# Fitting a nanobody to a bacterial dehydratase

A phenylalanine on one of the target's helices marks this binding site, forming a nonpolar patch with nearby leucine, valine and isoleucine side chains. Polar and charged residues lie alongside. The target is a putative pterin-4-alpha-carbinolamine dehydratase from Bacillales, and the binder is a nanobody.

Target sequence: MRRLDGMEIDEYVSRLSSWKLDGKFILKRYRFREFLKGVAFVNDIAELSEERQHHPFISIDYKLVTLRLTTWSAGGLTDLDFELAKKYDEIFEKYTI

Starting nanobody: QVQLQESGGGLVQPGGSLRLSCAASGFTIDKYIMSWVRQAPGEGREWVSFILSKIDFRYYADSVKGRFTIARDNVKNTLYLLMDSLKSDDTAVYYCAKIEVLKSPNVRVYWGQGTQVTVSS

Predicted complex (target, then binder):
Amino acid sequence: MRRLDGMEIDEYVSRLSSWKLDGKFILKRYRFREFLKGVAFVNDIAELSEERQHHPFISIDYKLVTLRLTTWSAGGLTDLDFELAKKYDEIFEKYTI
Amino acid sequence: QVQLQESGGGLVQPGGSLRLSCAASGFTIDKYIMSWVRQAPGEGREWVSFILSKIDFRYYADSVKGRFTIARDNVKNTLYLLMDSLKSDDTAVYYCAKIEVLKSPNVRVYWGQGTQVTVSS
């Protein structure tokens, strides 16, 4: 898994919605109108992450879900982190309708 | 037929421990998100803990972190809540819940009857 350089990271982040660079991580906070929608979202995230064998740090603060991604084996961000970030955003769209 | 039967509640002194059990029938608990929810007198329901079906992820409300442990026994089809260092604020009816994620964005909850936990000197 290839570690991305700063220019590659900046390009990826610029194409995502509300993902932020934080050291060797990217992170996003998702807010839900209902607690159980956040729980269902986390369950969907967990299913995808298990399929891909690549897992974010997940925290739940009531109706706020925070995901943080990095590739530990690469010592930083890789293409996979950004691929998953995009897929997590797509999953979240199901809960905004 | 989904059924959830809680047990193990009772009267306990502050600092004490209890183990709640939720015997499930009509489904297998390792296939679904399972949760403990409590309701104190005159208050709304508080989601105390849940455990996911697909990965080893457990959530705890801040009010119970470090004191409560959710666990499941797939052989007995039983969900547990191990409660340590109990405080008067933990006094509530505790409900077991099965959370079924339908086709997004919908969620359905099946509730047990509840078991009373009273922490009192």

All structures here are computed, so read every effect on binding as a prediction rather than a measurement. Numbering is sequential along each chain, not by an antibody scheme.

Initially, the nanobody's framework residue Trp47 and its CDR2 loop cover target Phe35. CDR2 also reaches the target's strand residues Ile58 and Ile60, CDR1 meets its helix at Val39 and Asn43, and CDR3 extends toward its Lys94 and Tyr95. Each step makes a change to the running best and is compared with it.

## Step 1: P105L

What happens when leucine replaces the proline in CDR3?

Result: Predicted affinity is about the same, so the starting design stays. Pro105 touches target Lys37 and Tyr95, with a backbone hydrogen bond to Lys37. Leucine gives up Lys37 and lies against target Lys94 and Tyr95, while binder Ser104 loses Lys94. The gains and losses may cancel.

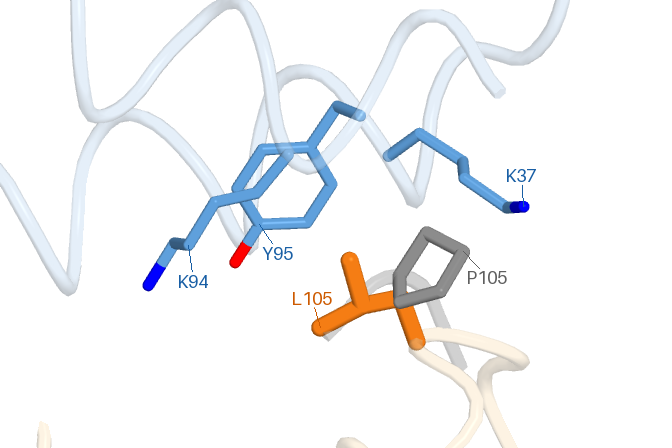
P105L, with the old side chain in gray, the new one in orange, and target Lys37, Lys94 and Tyr95 in blue. These views use one predicted model apiece and draw its polar contacts as dashes; the description keeps to bonds found in a majority of the models.

## Step 2: V107E

How does glutamate compare with valine at this CDR3 position?

Result: Predicted affinity decreases, and valine is retained. Val107 rests against target Leu36. The variant cannot be placed reliably, so its contacts are unknown, but a charge beside leucine would plausibly shed water without gaining a polar partner.

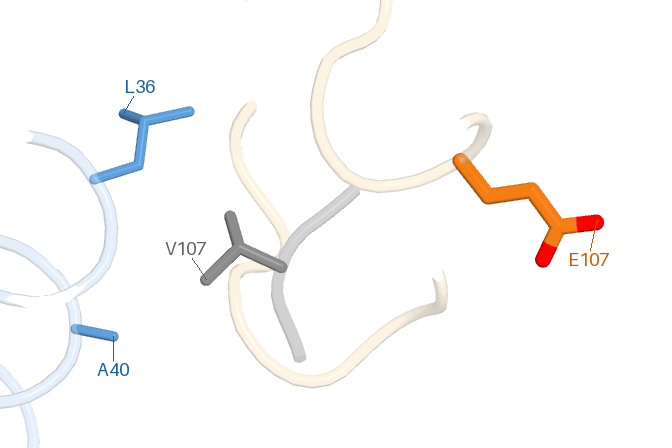
V107E laid onto the earlier design's pose, beside target Leu36 and Ala40.

## Step 3: P105D

What if the CDR3 proline becomes aspartate?

Result: Predicted affinity hardly moves, and proline stays. Like leucine, aspartate trades target Lys37 for Lys94 and keeps Tyr95. Among other shifts, binder Ser53 gains a hydrogen bond to target Glu47 as binder Lys54 leaves it. In this design, position 105 accepts quite different chemistries.

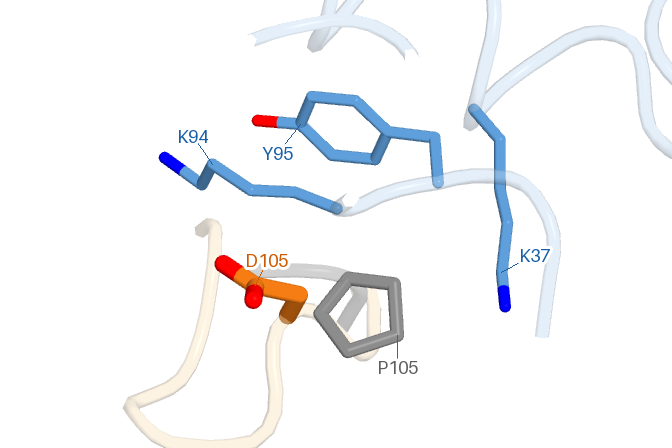
P105D with target Lys37, Lys94 and Tyr95.

## Step 4: S104N

What does asparagine do in place of the neighboring serine?

Result: There is little difference in predicted affinity, so Ser104 remains. Serine touches target Lys94 and Tyr95, whereas asparagine finds no lasting partner. Binder Pro105 picks up Lys94, which may compensate.

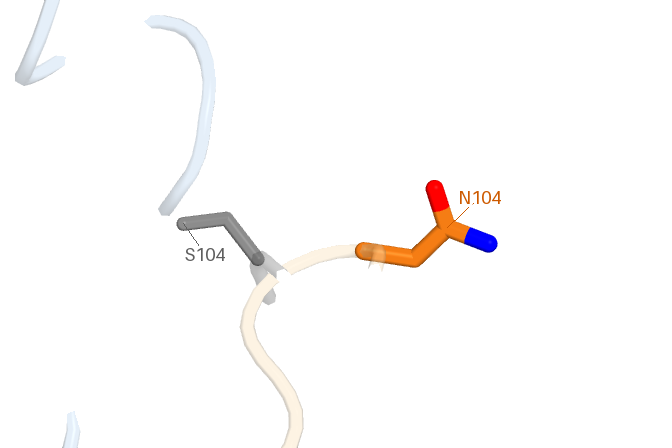
S104N, with the old binder laid onto the new pose and no target residue near enough to draw.

## Step 5: V109I

What follows from adding one carbon to this CDR3 valine?

Result: Predicted affinity decreases, and the change is dropped. Valine only grazes target Leu36, while isoleucine makes fuller contact. That looks chemically suitable, so the contacts do not explain the loss.

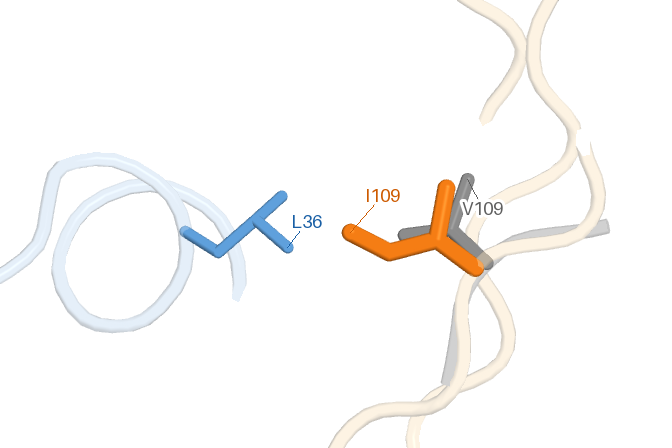
V109I next to target Leu36.

## Step 6: I33Y

How does the design respond to tyrosine in place of this CDR1 isoleucine?

Result: Predicted affinity decreases sharply, so Ile33 stays. Isoleucine sits against Val39 and Asn43 on the target helix, and the tyrosine variant has no dependable binding arrangement. Its long, rigid ring may be too large for the space.

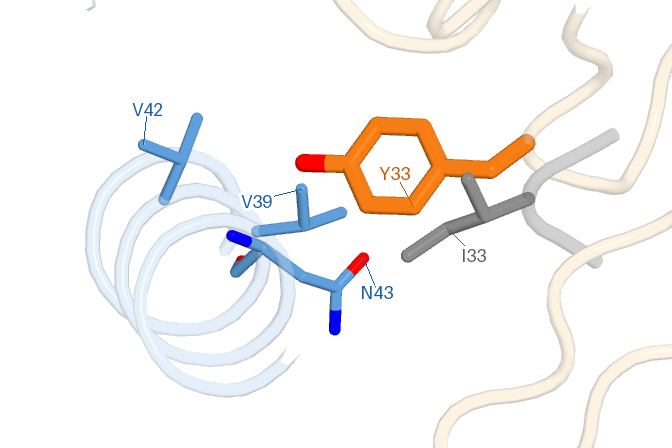
I33Y with target Val39, Val42 and Asn43.

## Step 7: S53P

What happens when a CDR2 serine becomes proline?

Result: Predicted affinity increases, and S53P enters the running best. Both residues merely brush target Asn43, so direct contact offers no explanation. Proline restricts the backbone and may hold CDR2 in a shape suited to binding.

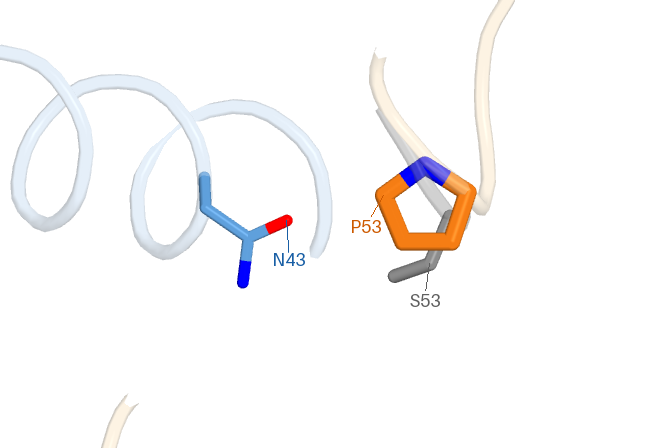
S53P beside target Asn43.

## Step 8: L52F

How does phenylalanine compare with the adjacent CDR2 leucine?

Result: Predicted affinity holds roughly level, and Leu52 remains. Leucine contacts target Asn43, and the ring adds Val39 and Val42. Among the accompanying shifts, binder Ser104 gains a hydrogen bond to target Asp44, but binder Phe50 and Ile55 lose target Ile60 and Glu50, respectively. The extra bulk seems mainly to redistribute contact.

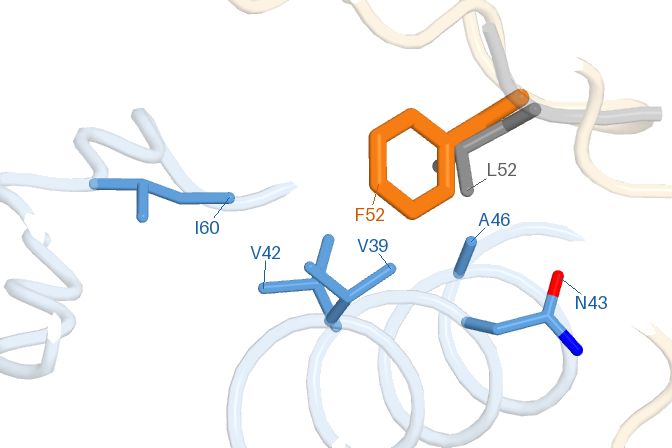
L52F among target Val39, Val42, Asn43, Ala46 and Ile60.

## Step 9: F57Y

What does adding a hydroxyl to this CDR2 ring do?

Result: It decreases predicted affinity, so Phe57 is kept. Either ring lies against target Ile58 and Ile60, where a hydroxyl may be costly to bury. The variant also loses a hydrogen bond that the running best makes between binder Ser104 and target Tyr95, so the cause need not be local.

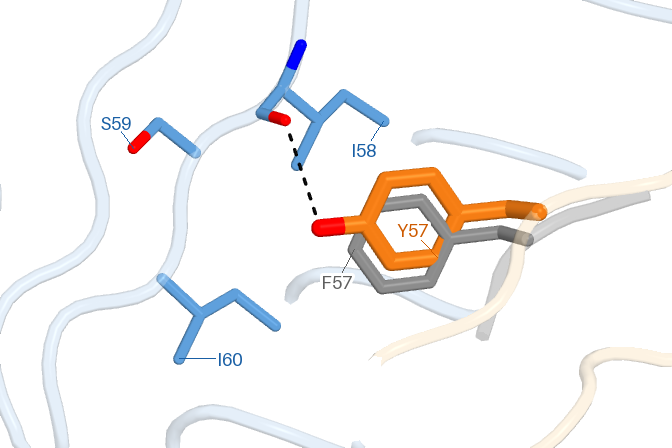
F57Y with target Ile58, Ser59 and Ile60.

## Step 10: Y59Q

What if glutamine replaces the nearby CDR2 tyrosine?

Result: A large decrease in predicted affinity follows, and Tyr59 stays. Tyrosine spans target Phe35 and Ile60. With glutamine, the nanobody's placement is uncertain. A flexible, polar amide probably cannot stand in for a broad ring on this nonpolar patch.

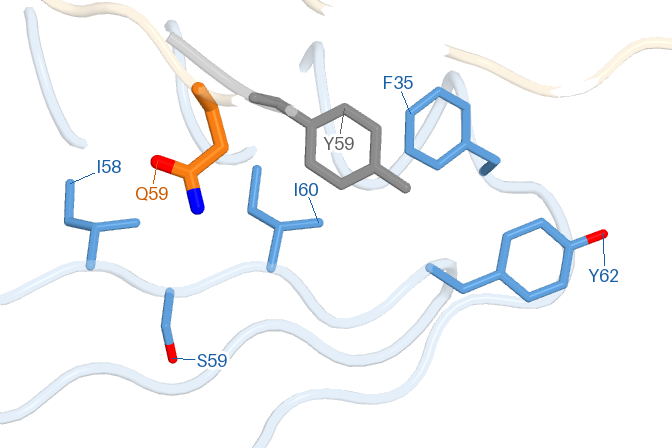
Y59Q with target Phe35, Ile58, Ser59, Ile60 and Tyr62.

## Step 11: S104R

How does arginine fare in place of the CDR3 serine?

Result: Predicted affinity increases, and S104R joins S53P in the running best. Serine touches target Lys94 and Tyr95 and hydrogen-bonds to the latter. Arginine lacks that bond in this model but still touches both, and it forms a salt bridge with target Asp44. Its reach and positive charge likely supply what asparagine did not.

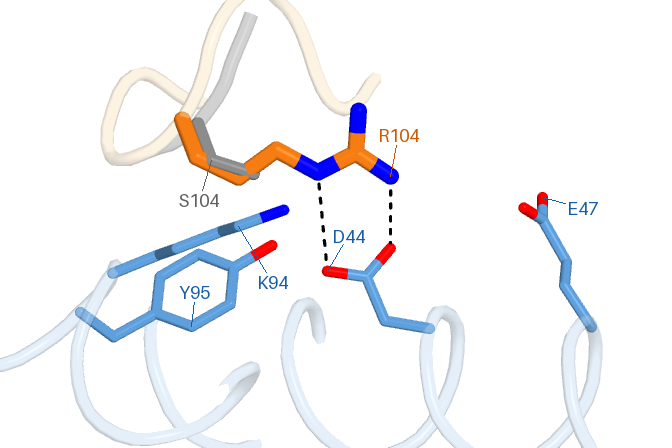
S104R with target Asp44, Glu47, Lys94 and Tyr95.

## Step 12: P105M

What happens when methionine replaces the proline next to that arginine?

Result: Predicted affinity decreases steeply, and Pro105 is retained. Methionine preserves the backbone hydrogen bond to target Lys37 and the contact with Tyr95, and adds Lys94. However, binder Arg104 loses its salt bridge to target Asp44 and its hold on Lys94 and Tyr95. Leucine and aspartate were tolerated beside Ser104, so the penalty may come from displacing the arginine, although methionine was never tried beside serine.

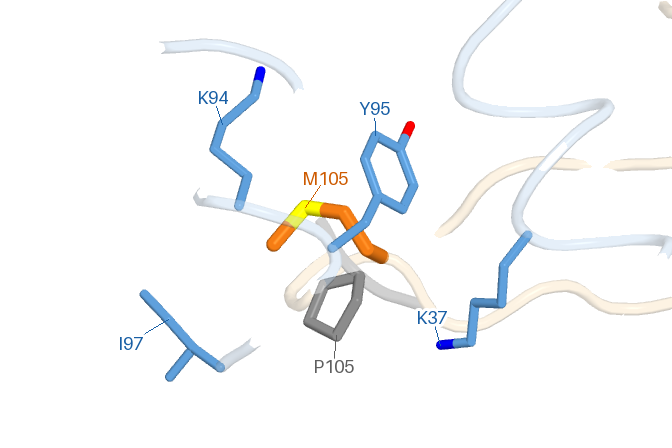
P105M with target Lys37, Lys94, Tyr95 and Ile97.

## Step 13: I55N

How does asparagine compare with isoleucine here in CDR2?

Result: With asparagine, predicted affinity decreases, so Ile55 stays. Isoleucine leans on Ala46 and Glu50 of the target helix, which asparagine scarcely reaches. Losing that nonpolar fit apparently outweighs contacts gained elsewhere by binder Phe57, Pro105 and Val107.

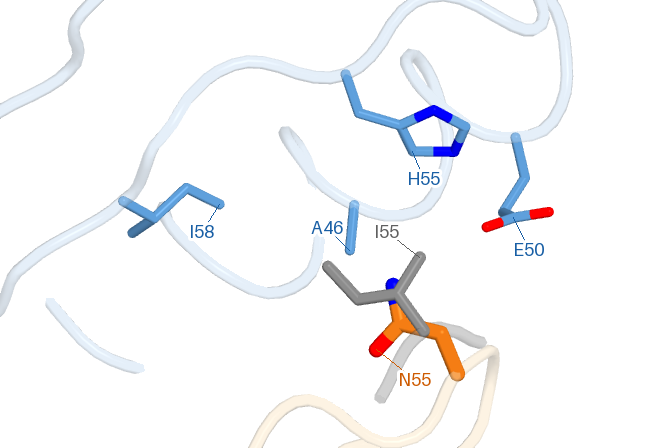
I55N with target Ala46, Glu50, His55 and Ile58.

## Step 14: F50V

What follows when this CDR2 phenylalanine becomes the smaller valine?

Result: Predicted affinity increases, and F50V is carried forward with S53P/S104R. Phenylalanine contacts target Phe35, Val39 and Ile60, and valine keeps the first two. Meanwhile, binder Pro105 and Val107 regain target Lys37 and Leu36, respectively. A smaller nonpolar side chain may let CDR3 settle closer to the helix.

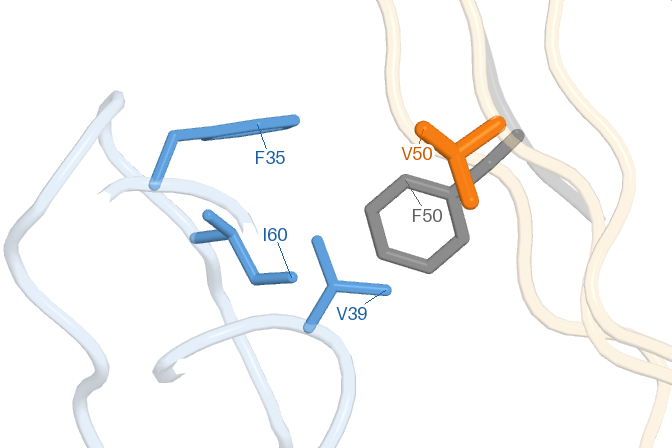
F50V with target Phe35, Val39 and Ile60.

## Step 15: T28S

What does removing a methyl group from this CDR1 threonine do?

Result: Predicted affinity is essentially unchanged, and Thr28 stays. Neither residue engages the target consistently, which probably explains the indifference.

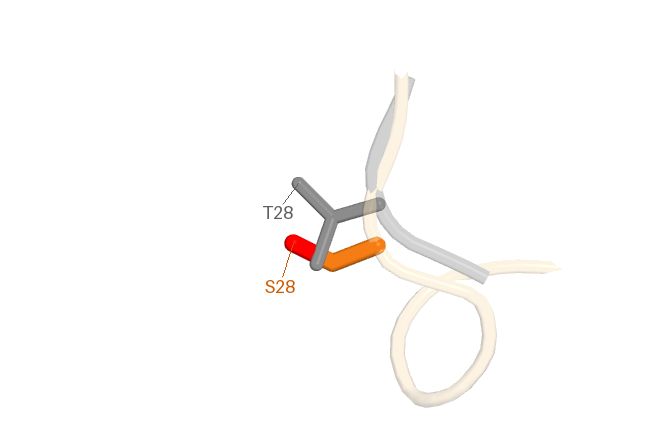
T28S, with no target residue near enough to draw.

## Step 16: K54R

How does arginine compare with lysine in CDR2?

Result: The two give similar predicted affinity, so Lys54 remains. Lysine rests against target Glu47, while arginine only skims Glu47 and Glu50. The positive charge is preserved and no salt bridge appears, which may be why little changes.

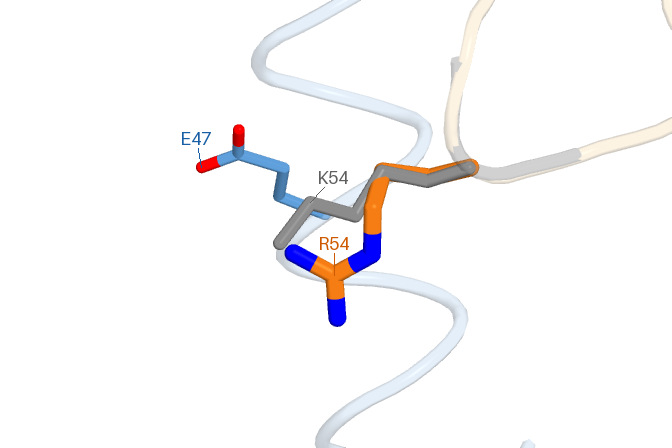
K54R beside target Glu47.

## The final design: F50V/S53P/S104R

The best design overall carries these three changes, which together give a large increase in predicted affinity over the start. Its interface is modeled with confidence, and in this model binder Arg104 also hydrogen-bonds to target Tyr95.

Final nanobody: QVQLQESGGGLVQPGGSLRLSCAASGFTIDKYIMSWVRQAPGEGREWVSVILPKIDFRYYADSVKGRFTIARDNVKNTLYLLMDSLKSDDTAVYYCAKIEVLKRPNVRVYWGQGTQVTVSS

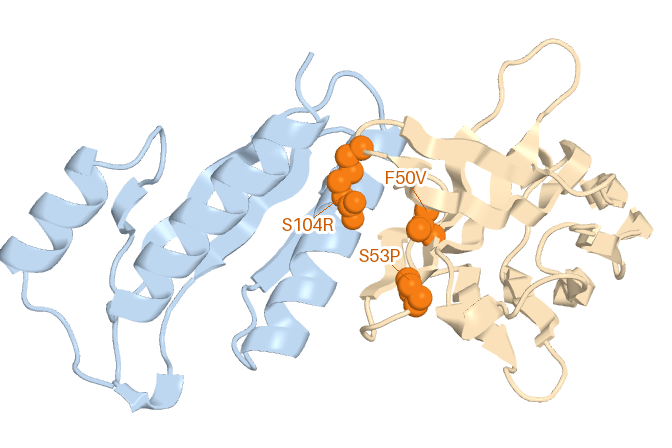
The whole final complex, with the target in pale blue, the binder in pale orange and the side chains of F50V/S53P/S104R as orange spheres.

## What this target wants from a binder

The predictions favor nonpolar side chains of suitable size over the target's Phe35, Leu36, Val39, Ile58 and Ile60. On the binder, that means the rings of Phe57 and Tyr59, alongside the untested Trp47, and compact aliphatic residues at Ile33, Val50 and Val107. Binder Ile55 extends this cover to target Ala46 and Glu50.

Around that core, they favor a long, positive side chain at binder position 104 to reach target Asp44, with Pro105 beside it leaving the salt bridge intact. Proline is also preferred at binder position 53, perhaps for loop shape.

On the binder, the predictions argue against glutamate at 107, polar amides at 55 and 59, a hydroxyl on ring 57, tyrosine at 33, isoleucine at 109 and methionine beside Arg104. More contact is an unreliable guide by itself: enlarging residue 52 leaves predicted affinity level, whereas shrinking residue 50 increases it.